Side-chain replacements in an antibody Fv directed at a Helicobacter pylori DHHA1 domain-containing protein

The starting design is an antibody Fv whose heavy and light chains are both modelled against a DHHA1 domain-containing protein from Helicobacter pylori. Every structure and outcome here comes from prediction, and no binding has been measured.

Target sequence: MGISGLVANNFLKKYSFNRSLCIYRDNKDGYGGSARGDRNFLSQIKTIPLIQAGGHEEAFGLSFAKEDFKKVIKSLQAL

Starting design: VH: QVQLVESGGGVVQPGGSLRLSCAASGFTFSGYNMHWVRQVPGKGLEWVAIIWFGGGDKYYADSVQGRFTISRDNSKKTLFLRMNSLRAEDTAVYYCAKEKRYSRVIAYWGQGTLVTVSS VL: DIQMTQSPSTLSASVGDRVTITCRASQGVSIYVAWYQQKPGKAPKLLIYKTDKLASGVPSRFSGSGSGTEFTLTITSLQPEDFATYYCQQGNLVYTFGQGTKVEIK

Co-folded model of the target and the binder:
């Protein structure tokens, strides 16, 4: 099950009961995000080379530059 | 009013070890990638290491890989560099540095601490 | 590690001159190229980030450009305070500085 889309200035995606993320425009330079997940979700997000991610397996942050938005969103939708 | 204050520099013999510390204030420390950068007096800048926000991934310059370890204590707002197997070419001023978010660039630098490796 | 090679190593110029410094990467890099100014005894100061974006408080006479493996810092009317050493930097997982360009008074 997955729910995704752009809502106002946010991208929201629920990949499963235990995996979800929210991305928001932080400032003129880039996007921040938060995620909830399990053991391997953080590792999966880190396979996207334009994203920097860190935190705990169950809850972690992510970030990427404004210029990478389209590529990042496409990659996140394909997960 | 970002402030980065390095300490722990000094004189050490080749093969020795040192641990550098950097006290950070004026920003939410845990949310930023942090760096060590060094500069031999009168010479150019050399990037040494990065640790990602959240205490995550670490990356090193080839010249220090396997000998240096970057770490952070987010509760104490402190960045560390443990330097082992020191060589003469490691002699430099070491800067603690804060990355500008979303830009992969260093916007704020400390004053530096001098490490001298000599017999 | 990606090598960043600056040219020239030293540049002599007069106040009012247009100055151009080039940085070449050993392989293609993305937009994450920065330029720094450093004066003796001081920590470096950020001038340009993301190839062409001016950092806060930096005069508009500074500009950056480039893509792929070739990047340029330009000063369009050199001022007395601009005599300094300049460094380019690429950022990815591993970061690399160029070796520096010293801009001296002619």
């Amino acid at each position: 099950m997955g729910i995704s889309g752009l809502v106002a200035n946010n991208f929201l995606k629920k990949y499963s009961f235990n995996r979800s993320l929210c991305i928001y425009r932080d400032n003129k330079d880039g996007y921040g995000g938060s995620a909830r997940g399990d053991r391997n979700f953080l590792s999966q997000i880190k396979t996207i080379p334009l994203i920097q991610a860190g935190g705990h397996e169950e809850a972690f942050g992510l970030s990427f530059a404004k210029e990478d938005f389209k590529k990042v969103i496409k990659s996140l939708q394909a997960l | 009013q970002v402030q980065l204050v390095e300490s722990g520099g000094g004189v050490v013999q080749p093969g020795g070890s040192l641990r550098l510390s950097c006290a950070a204030s004026g920003f939410t420390f845990s949310g930023y990638n942090m760096h060590w950068v060094r500069q031999v007096p009168g010479k150019g800048l050399e990037w040494v290491a990065i640790i990602w926000f959240g205490g995550g991934d670490k990356y090193y310059a080839d010249s220090v890989q396997g000998r240096f370890t970057i770490s952070r204590d987010n509760s104490k707002k402190t960045l560390f560099l443990r330097m082992n197997s020191l060589r003469a070419e490691d002699t430099a001023v070491y800067y603690c540095a804060k990355e500008k978010r979303y830009s992969r660039v260093i916007a704020y630098w400390g004053q530096g601490t001098l490490v001298t490796v000599s017999s | 590690d990606i090598q960043m090679t600056q040219s020239p190593s030293t540049l002599s110029a007069s106040v009012g001159d247009r100055v151009t410094i080039t940085c070449r990467a050993s392989q293609g890099v993305s937009i994450y190229v920065a330029w720094y100014q450093q004066k003796p005894g001081k920590a470096p100061k950020l001038l340009i980030y993301k190839t062409d974006k001016l950092a806060s408080g930096v005069p508009s006479r500074f500009s950056g450009s480039g893509s792929g493996t070739e990047f340029t810092l330009t000063i369009t009317s050199l001022q007395p305070e601009d005599f300094a050493t300049y460094y380019c930097q690429q950022g990815n997982l591993v970061y690399t500085f160029g070796q520096g360009t010293k801009v001296e008074i002619k």

Numbering is sequential along each chain and follows no antibody scheme. Heavy CDR-H2 lies against the strand carrying target Gln52 to Gly54, and heavy Asn33 hydrogen-bonds to that glutamine. CDR-H3 reaches target Asp26, Asp29 and their neighbours, while the light chain meets the acidic helical residues Glu67 and Asp68 of the target. This design is the current lead at the outset, and each candidate is built from and compared with the lead of the moment.

1. With heavy Phe53→Tyr, light Ile31→Ser and light Lys53→Arg, the complex is predicted to hold together less tightly than that of the current lead. Heavy Phe53 rests on target Gln52 to Gly54, Gly61 and Leu62, while light Ile31 and Lys53 both meet target Glu67. The candidate cannot be placed reliably. An added hydroxyl may be awkward to bury against the strands, although the replacements cannot be judged separately.

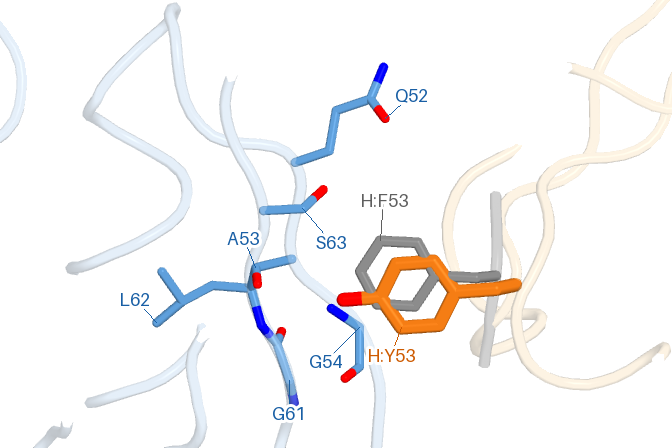
Heavy Phe53→Tyr near target Gln52, Gly54 and Leu62, with the old side chain gray, the new one orange and target residues blue. Dashes in these pictures mark polar contacts in a single prediction; a bond that most other predictions lack is treated as absent in the text.

2. Heavy Trp52→Asn, heavy Arg104→Gln and light Lys50→Arg yield a binder expected to grip less firmly than the current lead. Its position is uncertain. Asparagine lacks the broad ring that covers target Gln52, and glutamine may fall short of the target Leu50 backbone, to which the arginine hydrogen-bonds. Light position 50 at least retains the charge that pairs with target Glu67.

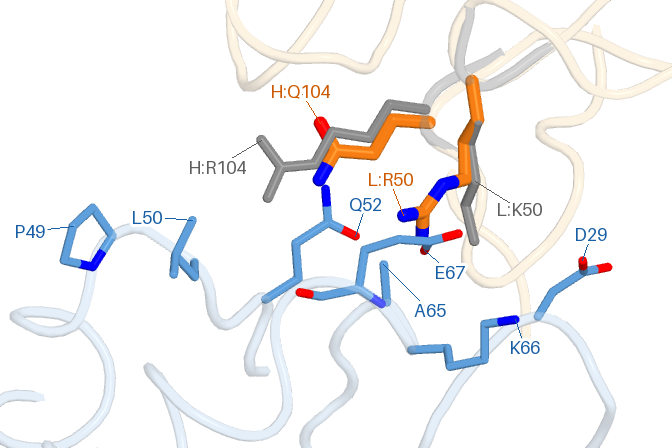
Light Lys50→Arg and heavy Arg104→Gln, with target Asp29, Leu50 and Glu67.

3. The binder with heavy Trp52→Leu, Phe53→Leu and Asp57→Thr is a weaker predicted hit than the current lead. No dependable arrangement emerges. The leucines preserve hydrophobicity but give up flat faces against the target strand around Gln52, and threonine cannot form the aspartate's salt bridge with target Lys46. Either loss could contribute.

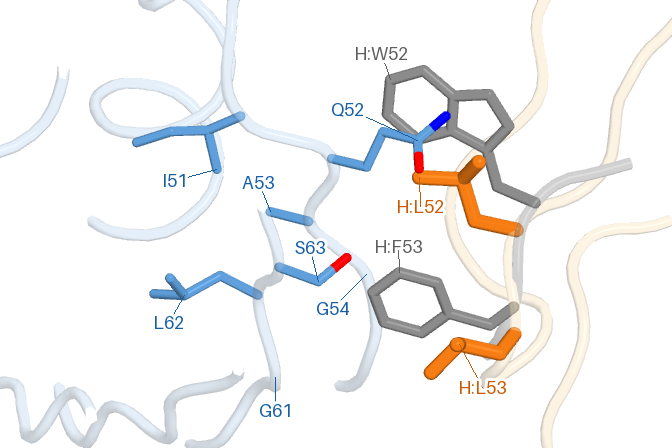
Heavy Phe53→Leu and Trp52→Leu beside target Gln52, Ala53 and Gly54.

4. Light Ser30→Tyr with light Asn92→Leu appears, in the model, to hurt binding relative to the current lead. Neither original residue touches the target consistently, and the larger replacements leave the docking unresolved. The contacts offer no explanation.

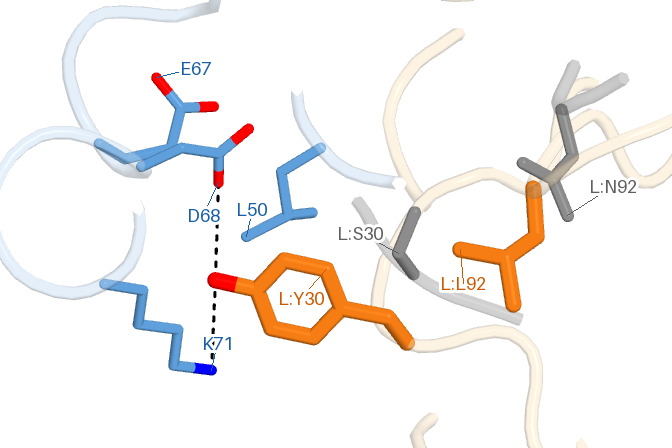
Light Ser30→Tyr and Asn92→Leu, with target Leu50, Asp68 and Lys71.

5. For heavy Gly54→Val, heavy Asp57→Glu and light Asn92→Leu, the computed affinity is higher than the current lead's. The glycine only grazes target Gly55, whereas valine settles against target Ala53, Gly54 and Gly61, whose minimal side chains plausibly leave room for it. Glutamate keeps the salt bridge to target Lys46 and also lies against target Gly54; leucine brushes target Pro49 and Leu50. The binder shifts, so that heavy Phe53 leaves target Gln52, Ala53 and Gly61, and heavy Arg104 gains a hydrogen bond to the target Pro49 backbone. All three replacements are carried forward.

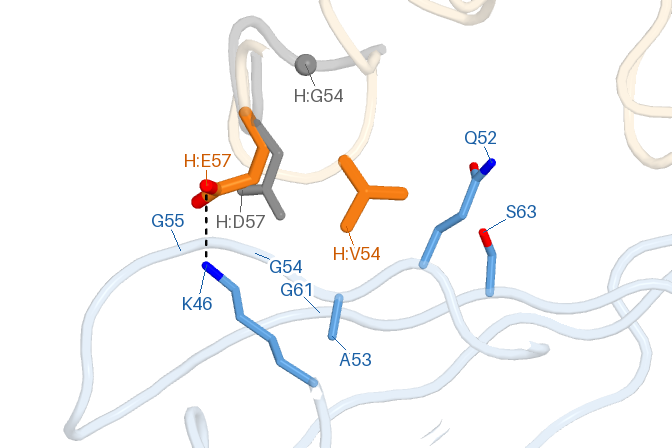
Heavy Gly54→Val and Asp57→Glu near target Lys46, Ala53, Gly54 and Gly61.

6. The complex bearing heavy Gly55→Ile, heavy Tyr102→Gly and light Leu92→Arg is predicted to be far looser than that of the current lead. Its geometry is unsettled. Heavy Tyr102 hydrogen-bonds to target Asp26 and packs against Asp29 to Tyr31, Phe64 and Ala65, so deleting its side chain is the likeliest cause. The other two positions make only glancing contact, though added bulk or charge there may also cost something.

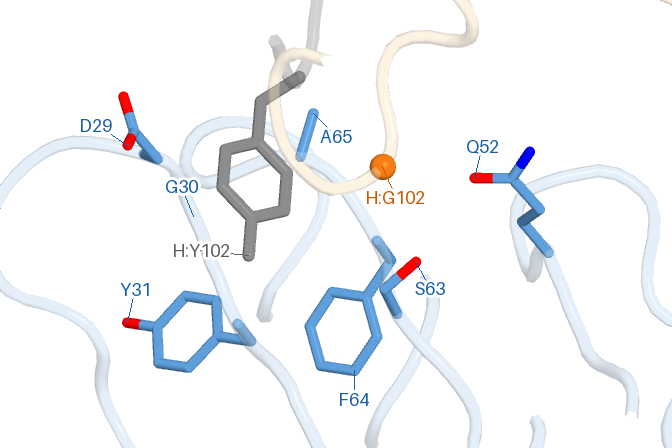
Heavy Tyr102→Gly, with target Asp29, Tyr31, Phe64 and Ala65.

7. Heavy Asn33→Asp and light Lys53→Arg give a binder expected to grip far less firmly than the current lead. The model finds no convincing placement. Heavy Asn33 hydrogen-bonds to target Gln52, and aspartate, though similar in shape, swaps a donor group for a charge that may be costly to bury. Light Lys53 by now only skims target Glu67, but arginine there also features in candidate 1 and remains a possible cause.

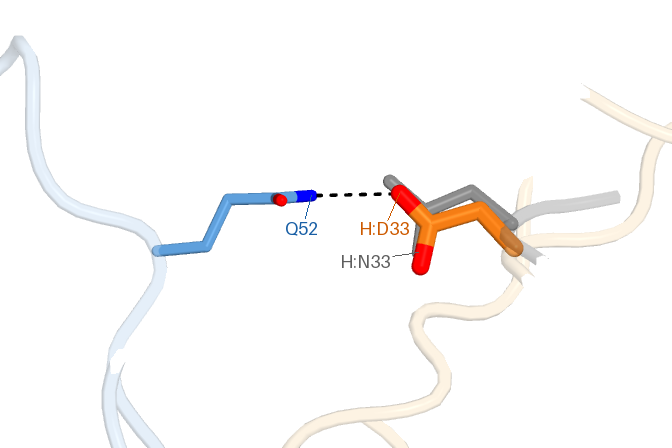
Heavy Asn33→Asp beside target Gln52.

8. With heavy Gly55→Arg and Glu57→Asp, the binder is a much weaker predicted hit than the current lead. Where it sits is unclear. Aspartate pairs with target Lys46 in the starting design, so its return may be the lesser problem. As in candidate 6, a large residue replaces heavy Gly55, suggesting that the loop needs glycine's flexibility or has little room beside target Gly54 and Gly55.

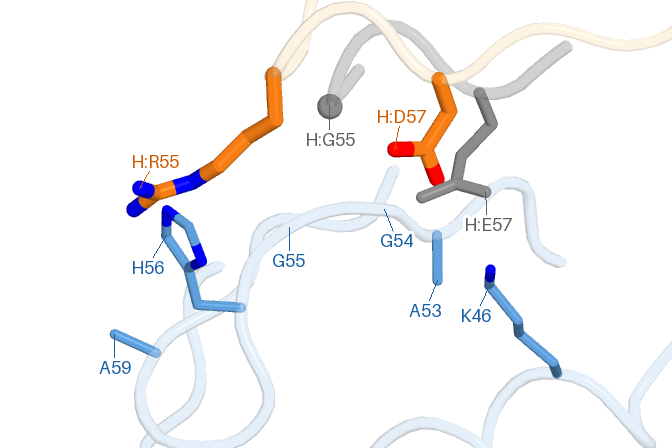
Heavy Glu57→Asp and Gly55→Arg near target Lys46, Gly54 and Gly55.

9. Heavy Glu99→Asp, light Tyr32→Trp and light Leu93→Lys together appear to hurt modelled binding severely relative to the current lead. No reliable structure results. Tryptophan is bulkier and lacks the hydroxyl with which light Tyr32 can hydrogen-bond to target Asp68, a plausible source of the loss. Heavy Glu99 and light Leu93 make only slight contact, with target Gln52 and Pro49 respectively.

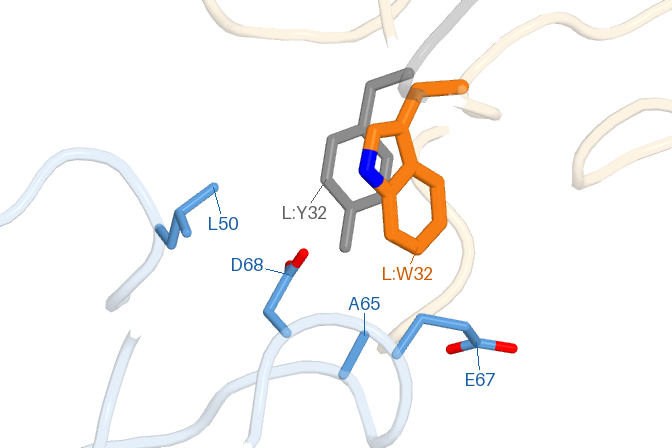
Light Tyr32→Trp, with target Leu50, Ala65 and Asp68.

10. The computed affinity of the variant with heavy Trp52→Arg, heavy Val54→Ala and light Ile31→Ser is far lower than the current lead's. Its docking is ill defined. Arginine puts a flexible, charged chain where a ring covers target Gln52 and Ala53, and alanine presumably fills less of the space over target Gly54 and Gly61. Serine also removes the hydrocarbon that light Ile31 rests on target Glu67.

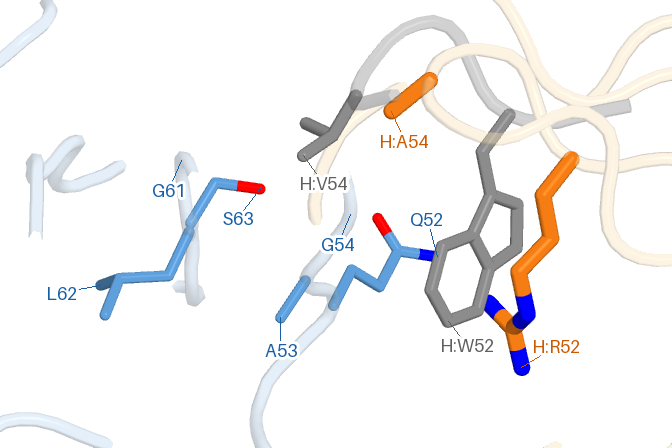
Heavy Val54→Ala and Trp52→Arg against target Gln52, Ala53 and Gly61.

11. With heavy Trp52→Tyr and light Ser30→Tyr, the complex is predicted to be tighter than that of the current lead. Heavy Tyr52 covers target Gln52 and Ala53 as tryptophan does. Light Tyr30 packs against target Leu50 and Lys71 and hydrogen-bonds to Asp68, where serine makes no lasting contact. Light Leu93 also settles on target Pro49, while heavy Tyr102 loses target Tyr31. The added light-chain ring may explain the gain, but its presence in candidate 4 suggests that any benefit depends on the surrounding residues. Both replacements are carried forward.

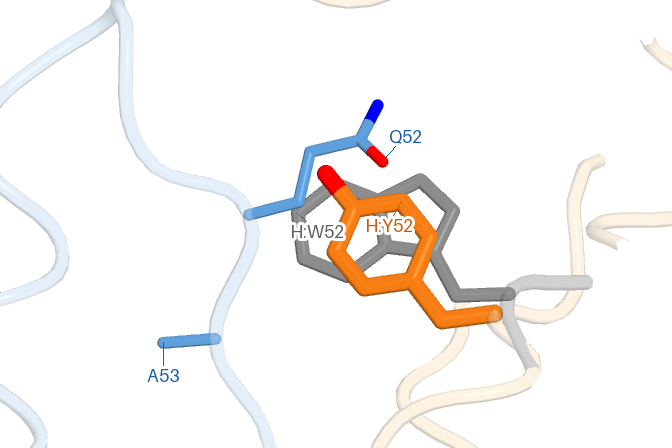
Heavy Trp52→Tyr against target Gln52 and Ala53.

12. Heavy Tyr52→Val, heavy Arg104→Ile and light Tyr32→Arg yield a binder expected to grip far less firmly than the current lead. The model cannot settle its position. Valine removes the ring over target Gln52, and the isoleucine side chain cannot donate hydrogen bonds to the backbone of target Pro49 and Leu50. Arginine could in principle pair with target Asp68, but any such benefit is evidently insufficient.

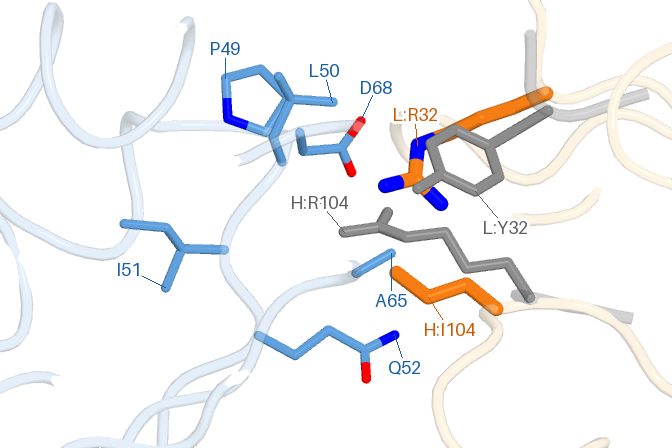
Heavy Arg104→Ile and light Tyr32→Arg, with target Pro49, Leu50 and Asp68.

13. The binder with heavy Tyr52→Thr and Val54→Lys is a far weaker predicted hit than the current lead. Its contacts cannot be assigned with confidence. Threonine offers little surface to target Gln52 and Ala53, and lysine brings a long, charged chain to the uncharged patch that valine occupies. Both changes probably spoil the fit against the strands.

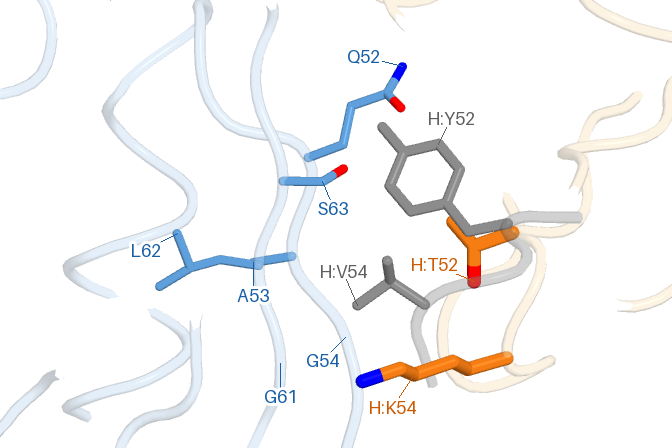
Heavy Val54→Lys and Tyr52→Thr near target Gln52, Ala53 and Gly61.

14. Heavy Arg104→Lys, light Tyr32→Gly and light Lys50→Phe appear to hurt modelled binding greatly relative to the current lead. No trustworthy complex is obtained. Lysine retains the charge but lacks arginine's spread of donors for the target Pro49 and Leu50 backbone. Glycine abandons target Asp68, and phenylalanine cannot form the salt bridge with target Glu67, so the loss may have several sources.

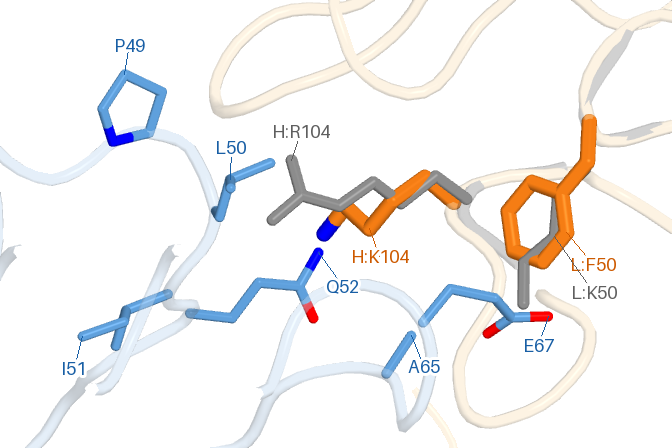
Heavy Arg104→Lys and light Lys50→Phe, with target Pro49, Leu50 and Glu67.

15. For heavy Tyr32→His, heavy Val105→Ala and light Ile31→Ser, the computed affinity is higher than the current lead's. Neither heavy position engages the target before or after, and serine gives up a faint contact with target Glu67. Heavy Tyr102 regains target Tyr31, while light Tyr30 leaves target Lys71 and light Lys50 packs less against Glu67. These contacts do not explain the gain, although the result suggests that light Ser31 is not the main liability in candidates 1 and 10. All three replacements are carried forward.

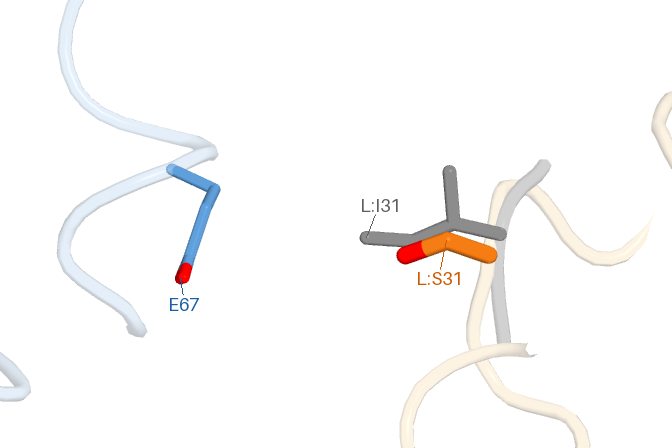
Light Ile31→Ser beside target Glu67.

16. With heavy Lys100→Arg, light Thr51→Ala and light Val94→Lys, the complex is predicted to be about as tight as that of the current lead. None of the original residues holds a persistent contact, and of the new ones only arginine grazes the target, at Asp29. Light Tyr30 returns to target Lys71 and light Tyr95 hydrogen-bonds to target Gln52, without evident net benefit. The lead is unchanged.

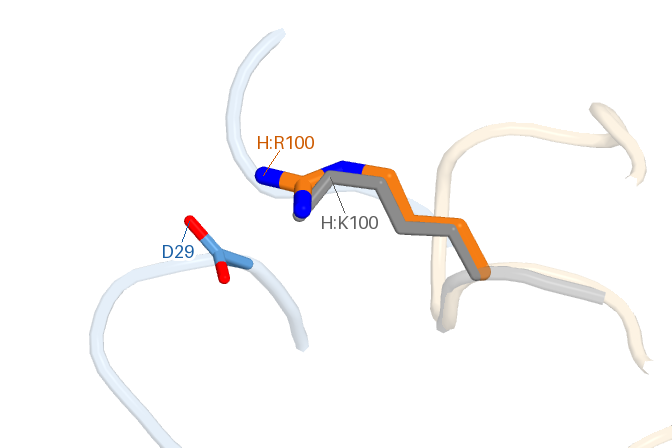
Heavy Lys100→Arg beside target Asp29.

The best design overall is candidate 15, which has a confidently modelled interface and is predicted to bind far better than the start. It carries heavy Tyr32→His, Trp52→Tyr, Gly54→Val, Asp57→Glu and Val105→Ala, with light Ser30→Tyr, Ile31→Ser and Asn92→Leu.

Final design: VH: QVQLVESGGGVVQPGGSLRLSCAASGFTFSGHNMHWVRQVPGKGLEWVAIIYFVGGEKYYADSVQGRFTISRDNSKKTLFLRMNSLRAEDTAVYYCAKEKRYSRAIAYWGQGTLVTVSS VL: DIQMTQSPSTLSASVGDRVTITCRASQGVYSYVAWYQQKPGKAPKLLIYKTDKLASGVPSRFSGSGSGTEFTLTITSLQPEDFATYYCQQGLLVYTFGQGTKVEIK

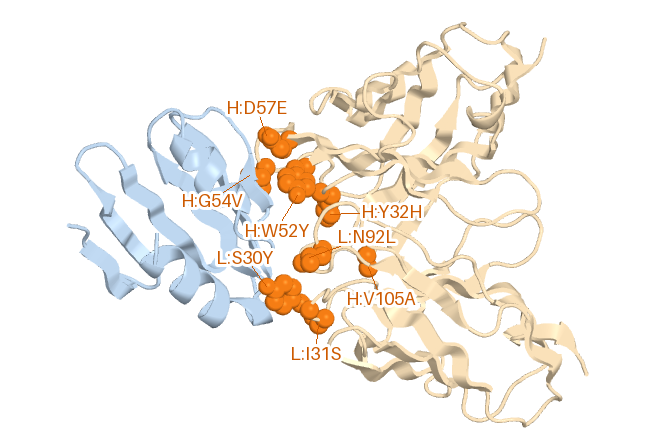
The whole final complex, with the target pale blue, the binder pale orange and side chains that differ from the start as orange spheres.

Along the target strands, the predictions favor an aromatic ring at heavy 52 over target Gln52 and Ala53, a compact hydrophobic residue at heavy 54 over target Gly54 and Gly61, and a neutral amide at heavy 33 for target Gln52. Heavy Tyr102 supplies broad packing and a hydrogen bond to target Asp26, and heavy Arg104 supplies donors for the backbone of target Pro49 and Leu50. Charges are matched by heavy Glu57 with target Lys46, heavy Arg101 with target Asp26, and light Lys50 with target Glu67. Light Tyr30 and Leu92 cover the target loop at Pro49 and Leu50, while light Tyr32 offers both ring and hydroxyl to target Asp68.

The predictions disfavor non-aromatic residues at heavy 52, charge at heavy 33 or 54, bulk at heavy 55, and candidates that replace heavy Tyr102, heavy Arg104, light Tyr32 or light Lys50. Because every replacement is made in combination with others, these preferences remain inferences about the individual positions.